The target was the rhodanese domain of tRNA 2-selenouridine synthase from Hydrogenovibrio crunogenus.

Target sequence: VLKNIPLIDVRAPVEFAQGAFEMAHNLPLMNDEERQTVGICYKQKGHDEAVKLGHRLVNDKVRLPRVSGWQSFMEKYPEAMLYCFRGGMRSKIAQQWLADNGCEIVRLKGGYKAFRRYLIDHLE

Starting minibinder, 64 residues: HSEAALQALKAKLRELLRQMDEIFAKHPGGDLVGTFGETEAELETTREFIEATNELIRDYILPQ

Predicted starting complex, target first:
């Protein structure tokens, strides 16, 4: 992560615009409107309902160009890693969608937890 | 790069790490939507954390 390895940042554009690590490139899983809709659902109905809604919004037709974009990035940068800051479900979903299309990619495992550990080590 | 500037950056990052831990604890659903619903203050702290982290990496780690 700290060796200048390119990251596919699958966060929504509004999240990326608020701050991103310099090696991160934004190729979102969900756009800003989809994230907002899912986020409201999460607050009102909880995690499982939000996941279901997310899959309905980013259906097979919507996901195809997004997967193609990730594949094109990987062709340019074979060493790229998937990342969603908190190391959670969004990067796992992107990894699965790429695997469904015959592409394997690693995730930056742990996300923030990995950065926190690294920073603590350098702060001493 | 001066040693004083590095130590000031480290001190800033220690406090920001403490604040980020608090923010993530308040937003446990972040595996799907990040910190959706965060306050303007929380957004500013997150931005400061990322910028300070970028500064440490760019100015003190990568030039090795």

All structures and binding effects here were computed rather than measured, and may be mistaken.

The first step changed the binder's histidine 27 to glutamate, in helix 1, and glycine 29 to aspartate, in the loop after it. Their backbones had hydrogen-bonded to target Arg86 and Tyr42, respectively. Predicted binding was about the same, and the starting design was retained. Glu27 only grazed the target, Asp29 found no lasting partner, and binder Asp31 lost its backbone bonds to target Met89 and Arg90. The contacts did not explain why these losses cost so little.

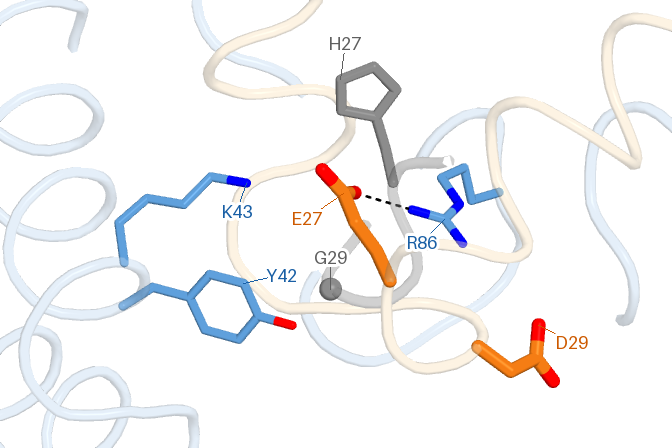
Histidine 27 to glutamate and glycine 29 to aspartate, with old side chains in gray, new ones in orange, and target Tyr42, Lys43 and Arg86 in blue. Dashes in these pictures mark polar contacts in a single prediction; the text counts only contacts that most of the models share.

Step 2 swapped loop glycine 34 to phenylalanine and arginine 47, in helix 2, to threonine. The glycine had brushed target Glu15, Arg86 and Arg90, and the arginine had brushed Gln18. Predicted affinity hardly moved, so neither swap was kept. Phe34 lay against target Phe85 and Arg86 and bonded to Glu15 through its backbone, while binder Phe36 lost its packing on target Arg35 and Gln36. Gains and losses may have cancelled.

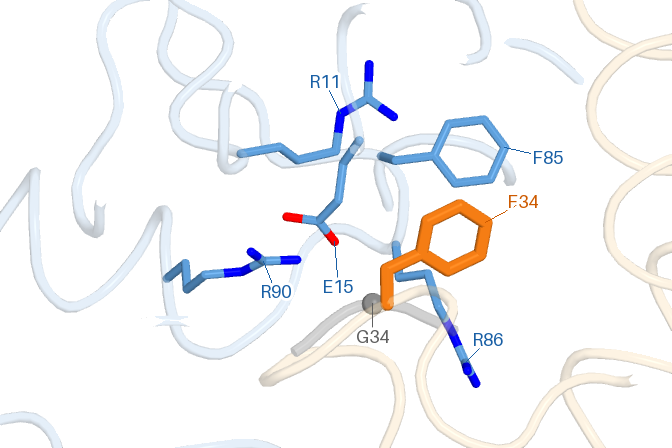
Glycine 34 to phenylalanine, among target Glu15, Phe85, Arg86 and Arg90.

In step 3, leucine 17 went to isoleucine. From helix 1, the leucine had rested on target Tyr112, Arg116 and Leu119. The variant was predicted to bind more tightly and became the best design so far. Ile17 still met Arg116 and Leu119, its backbone hydrogen-bonded to Tyr112, and binder Phe49 gained contact with target Phe21. Since the two side chains are equal in size, the benefit probably came from shape, with isoleucine's branch near the backbone letting the helices seat differently.

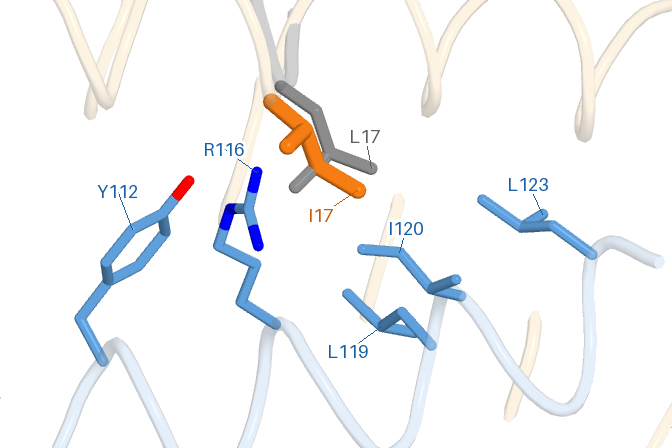
Leucine 17 to isoleucine, beside target Tyr112, Arg116 and Leu119.

Step 4 made two loop swaps, proline 28 to alanine and glutamate 38 to aspartate. The proline had lightly touched target Tyr42, and the glutamate had formed a salt bridge with Arg86. The modelled interaction got stronger, and both swaps were carried forward with Ile17. Asp38 held the bridge with a shorter side chain, while Ala28 had no stable contact. Binder Phe24 traded target Phe85 for Lys113, and the backbones of binder Phe24 and His27 let go of target Arg86. The contacts offered no clear reason for the gain, and neither swap could be credited alone.

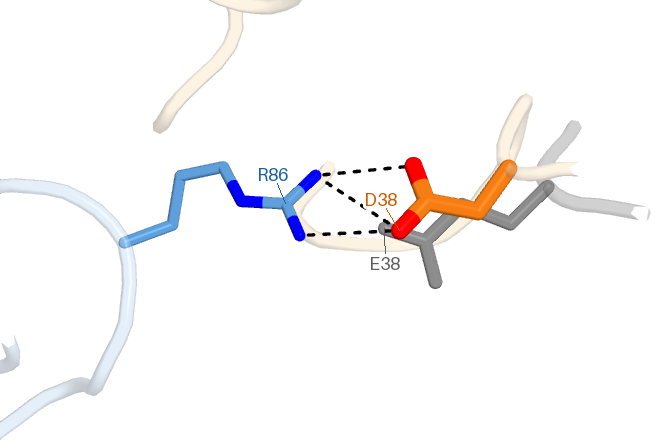
Glutamate 38 to aspartate, with target Arg86.

Step 5 changed arginine 47 to proline and arginine 58 to glutamine, both in helix 2. The former had only skimmed target Gln18, whereas the latter had a salt bridge with Glu22. The pair was far inferior by the score and was dropped. The binder could not be placed reliably, leaving no new contacts to read. Proline may have disrupted the helix, and neutral glutamine could not replace the charge pairing.

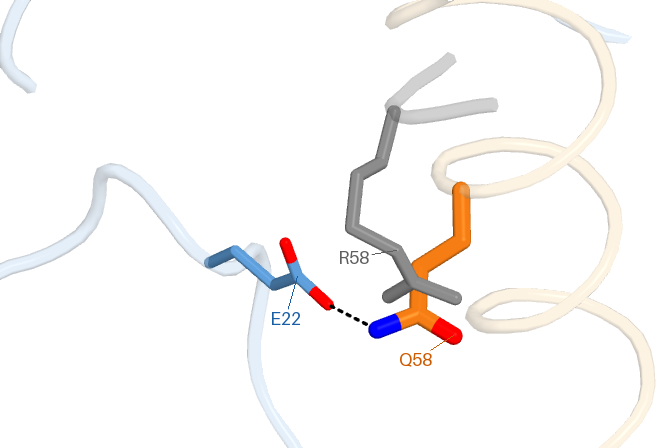
Arginine 58 to glutamine, with target Glu22.

Next came glycine 29 to tryptophan in the loop and asparagine 54 to valine in helix 2. The glycine's backbone had bonded to target Tyr42. The asparagine had hydrogen-bonded to the backbone of target Ala20 and Glu22 while lying against Phe21 and Glu22. Predicted binding was much weaker, and the swaps were discarded. No trustworthy pose emerged. Valine's side chain cannot form hydrogen bonds, a plausible cause, though the bulky tryptophan could also have distorted the loop.

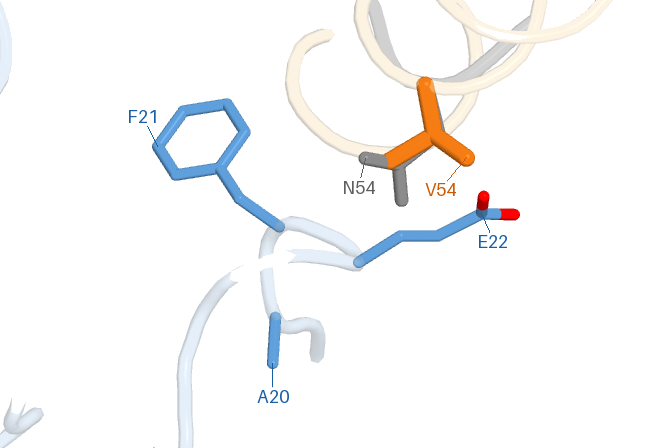
Asparagine 54 to valine, laid onto the earlier design's pose beside target Ala20, Phe21 and Glu22.

Step 7 took arginine 14, in helix 1, to glutamine and leucine 62, in the binder's tail, to alanine. The arginine had bonded to the backbone of target Leu123, and the leucine had leaned on Lys3. Predicted affinity was far lower, so the best design so far stood. Ala62 still touched Lys3 and added a backbone bond to it, but Gln14 had no persistent contact. Losing arginine's long reach seemed the likelier cause, although the swaps were not separated.

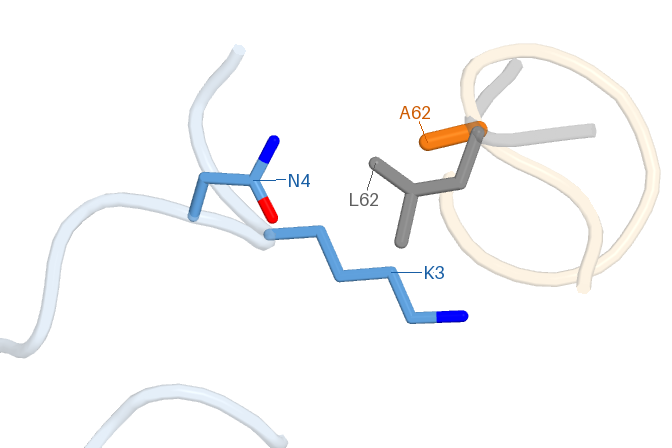
Leucine 62 to alanine, near target Lys3 and Asn4.

Step 8 swapped isoleucine 17 to valine and loop valine 33 to alanine. The isoleucine had engaged target Tyr112, Arg116 and Leu119, while the valine had packed against Gly39 and Tyr42 with a backbone bond to Arg35. The modelled interaction got much weaker, and both were rejected. Ala33 kept only the backbone bond, Val17 touched target Lys113 instead, and binder Lys10, Leu13 and Arg14 all came off target Leu123. Trimming two hydrophobic side chains apparently loosened the loop's fit and let helix 1 slip.

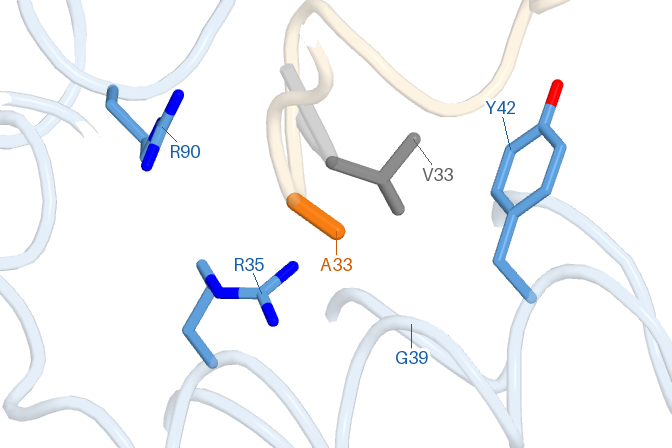
Valine 33 to alanine, among target Arg35, Gly39, Tyr42 and Arg90.

In step 9, leucine 13 in helix 1 went to phenylalanine and loop leucine 32 to isoleucine. Leu13 had sat on target Leu123. Leu32 had nestled among target Val38, Ala50, Val51 and Met89, its backbone bonded to Arg90. This variant was predicted to bind far more weakly and was set aside. Phe13 met target Leu119, which binder Ile17 lost, and Ile32 reached only target Met30 and Met89. The ring may have displaced its neighbour, and isoleucine's branching may have fitted the loop's pocket poorly.

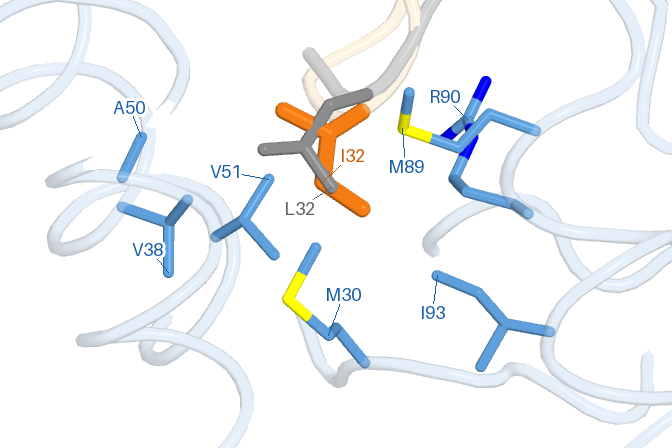
Leucine 32 to isoleucine, among target Met30, Val38, Ala50, Val51 and Met89.

Step 10 paired phenylalanine 24 to tyrosine, in helix 1, with isoleucine 50 to leucine, in helix 2. The phenylalanine had contacted target Arg86, Tyr112 and Lys113, and the isoleucine had covered Gly19, Ala20, Phe21 and Phe85. The result was inferior by the score and was not kept. Tyr24 had the same partners, with no hydrogen bond to the target from its hydroxyl, while Leu50 lost Ala20 and Phe85. Binder Phe49 and Ile57 also shed contacts, suggesting that helix 2 sat less snugly.

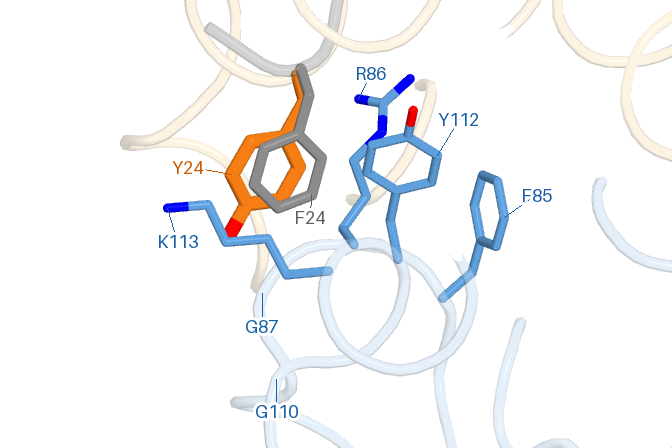
Phenylalanine 24 to tyrosine, near target Phe85, Arg86, Tyr112 and Lys113.

Step 11 changed only asparagine 54 to tyrosine, replacing the amide that had bonded to the backbone of target Ala20 and Glu22. Predicted binding was far weaker, and the asparagine stayed. Tyr54 spread over target Phe21, Glu22 and Met23 and hydrogen-bonded to Glu22, but the bonds to the target's backbone were gone. This isolated swap suggested that a small amide matched to that backbone was worth more than a large ring's extra surface.

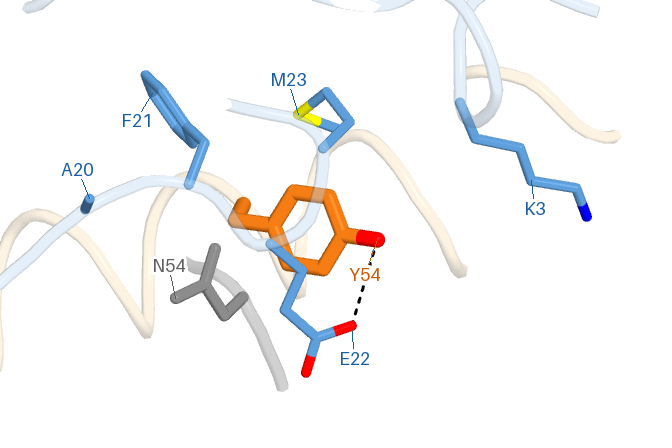
Asparagine 54 to tyrosine, beside target Ala20, Phe21, Glu22 and Met23.

Step 12 swapped arginine 47 to asparagine and threonine 53 to aspartate in helix 2. The arginine had been at the fringe, by target Gln18, and the threonine had pressed against Phe21 and Leu119. Predicted affinity was much lower, and neither swap was retained. Asn47 remained peripheral. Asp53 gained a hydrogen bond to target Tyr112 and a salt bridge with Arg116, but helix 1 lost contacts with target Leu119 and Leu123. Burying a charge in this hydrophobic patch may have cost more than the new bonds repaid.

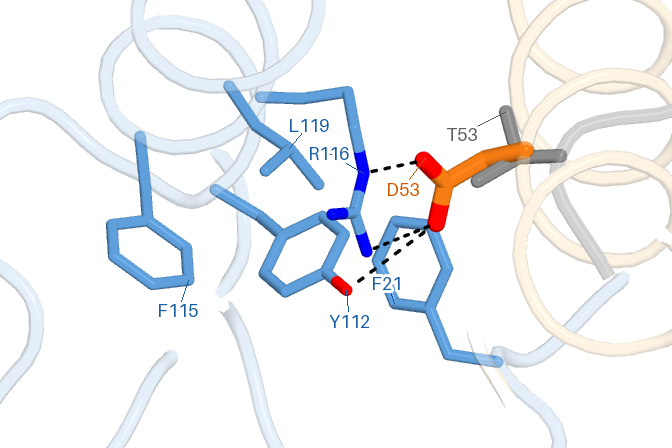
Threonine 53 to aspartate, among target Phe21, Tyr112, Arg116 and Leu119.

In step 13, phenylalanine 49 went to glutamine and asparagine 54 to histidine. From helix 2, the phenylalanine had packed among target Phe21, Phe85, Tyr112 and Leu119, while the asparagine had held the backbone of Ala20 and Glu22. The modelled interaction got far weaker, leaving the best design so far unchanged. Without a dependable pose, the cause could only be guessed: glutamine was probably too polar for the aromatic cluster, and histidine may not have matched asparagine's bonding geometry.

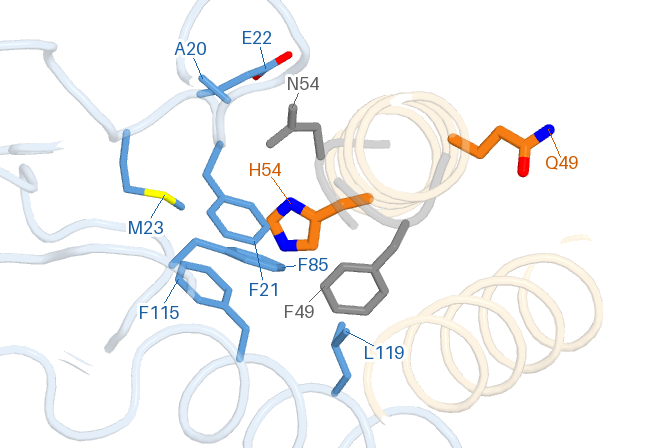
Phenylalanine 49 to glutamine and asparagine 54 to histidine, laid onto the earlier design's pose near target Ala20, Phe21, Glu22, Phe85 and Leu119.

Step 14 changed aspartate 21 to arginine and isoleucine 23 to glutamine in helix 1. The aspartate had hydrogen-bonded to target Tyr112 and formed a salt bridge with Arg116, whereas the isoleucine had scarcely reached Arg86. The variant was predicted to bind much more weakly and was dropped. Arg21 merely grazed target Tyr112 and Lys113, and Gln23 had no regular partner. Reversing the charge beside target Arg116 was the likely problem, since it removed an attraction and invited repulsion.

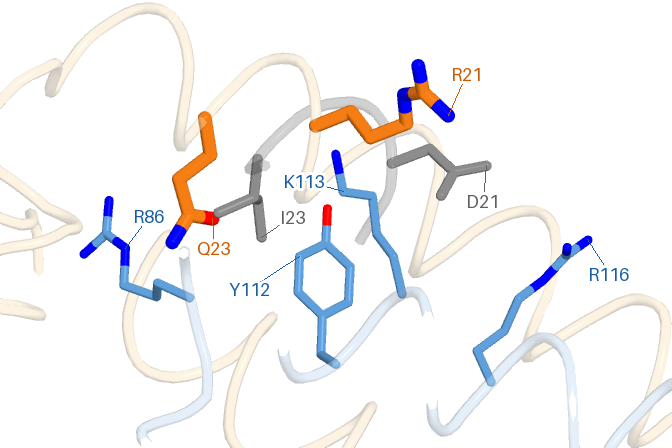
Aspartate 21 to arginine and isoleucine 23 to glutamine, with target Arg86, Tyr112, Lys113 and Arg116.

Step 15 combined leucine 32 to valine with phenylalanine 49 to methionine. The leucine had occupied the pocket of target Val38, Ala50, Val51 and Met89, and the phenylalanine had spanned Phe21, Phe85, Tyr112 and Leu119. By the score this pair was far inferior, and it was discarded. Val32 retained just Val51 and Met89, and Met49 just Tyr112. Hydrophobic character alone seemed insufficient without the size and shape to fill these sites.

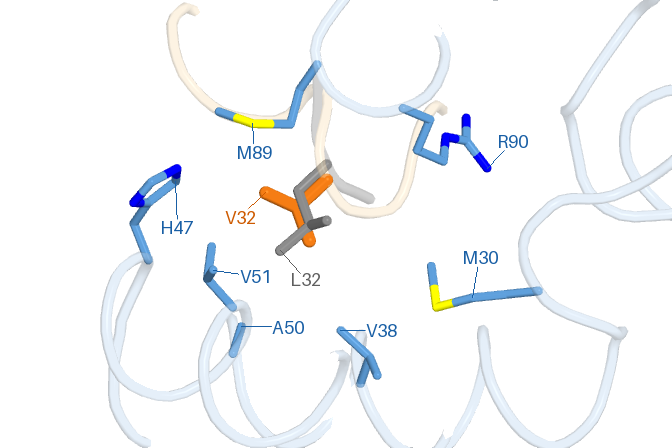
Leucine 32 to valine, among target Val38, Ala50, Val51 and Met89.

Step 16 swapped isoleucine 50 to leucine and leucine 62 to proline. The isoleucine had lain over target Gly19, Ala20, Phe21 and Phe85, and the leucine against Lys3. Predicted binding was much weaker, so neither was kept. Leu50 preserved all those partners this time. Pro62 hardly touched Lys3, although the nearby binder backbone gained hydrogen bonds to target Lys3 and Asn4. Proline may have reshaped the tail, but the contacts did not account for so large a drop.

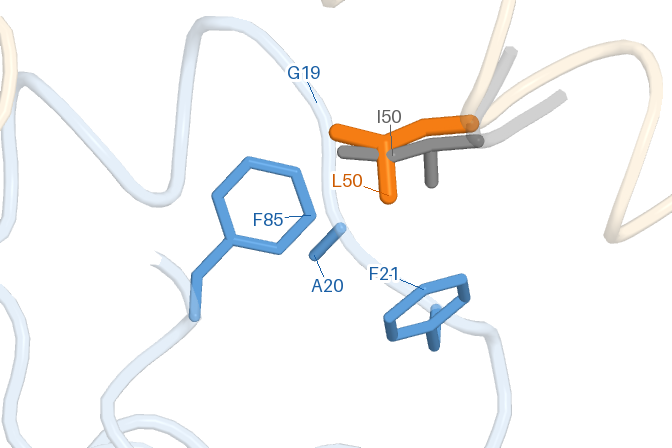
Isoleucine 50 to leucine, beside target Gly19, Ala20, Phe21 and Phe85.

Step 17 changed phenylalanine 24 to leucine and leucine 32 to phenylalanine. Phe24 had rested on target Arg86, Tyr112 and Lys113, and Leu32 on target Val38, Ala50, Val51 and Met89. Predicted affinity was higher, and both swaps were kept. Leu24 still met Arg86 and Tyr112. Phe32 retained the leucine's packing and extended it to target Met30, Gly54, Arg90 and Ile93, though the loop lost backbone bonds to target Arg90 and Arg35. A better-filled pocket would fit the poor results with isoleucine and valine there, but every swap at position 32 came with a second change.

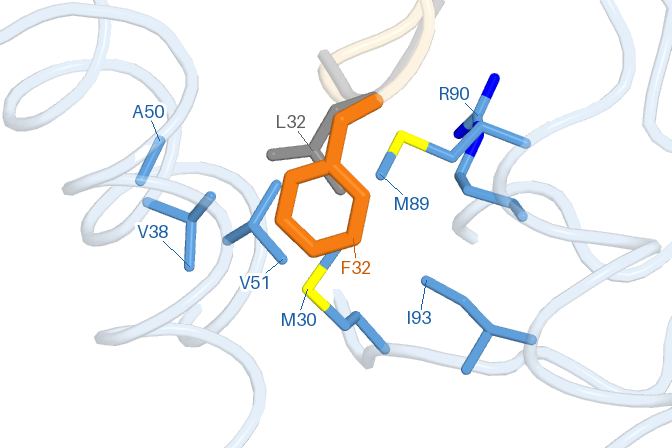
Leucine 32 to phenylalanine, among target Met30, Val38, Ala50, Val51, Met89, Arg90 and Ile93.

That variant was the best overall, carrying Ile17, Leu24, Ala28, Phe32 and Asp38. It was predicted to bind far more tightly than the start, and its interface was modelled with confidence.

Final sequence: HSEAALQALKAKLRELIRQMDEILAKHAGGDFVGTFGDTEAELETTREFIEATNELIRDYILPQ

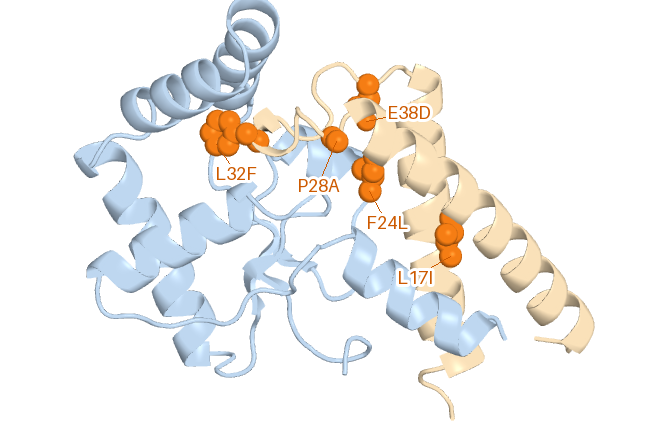
The whole final complex, with the target pale blue, the binder pale orange and side chains that differ from the start as orange spheres.

The predictions favored a binder that covered two hydrophobic areas of this target. The patch around target Phe21, Phe85, Tyr112 and Leu119 was best served by helices carrying isoleucine at 17 and 50, an aromatic ring at 49 and a small uncharged residue at 53. The pocket around target Val38, Val51 and Met89 was best filled by phenylalanine at loop position 32, tested alongside leucine at 24. Around these areas, the favored designs kept specific polar pairings: binder Asn54 and Arg14 with the target's backbone, acids at binder positions 21 and 38 with target Arg116 and Arg86, and binder Arg58 with target Glu22.

The predictions argued against smaller side chains at binder positions 17, 32, 33 and 49, a buried charge at 53, a positive charge at 21, proline at 47 or 62, and replacing the amide at 54. Only positions 17 and 54 were changed alone, so the other preferences were less certain.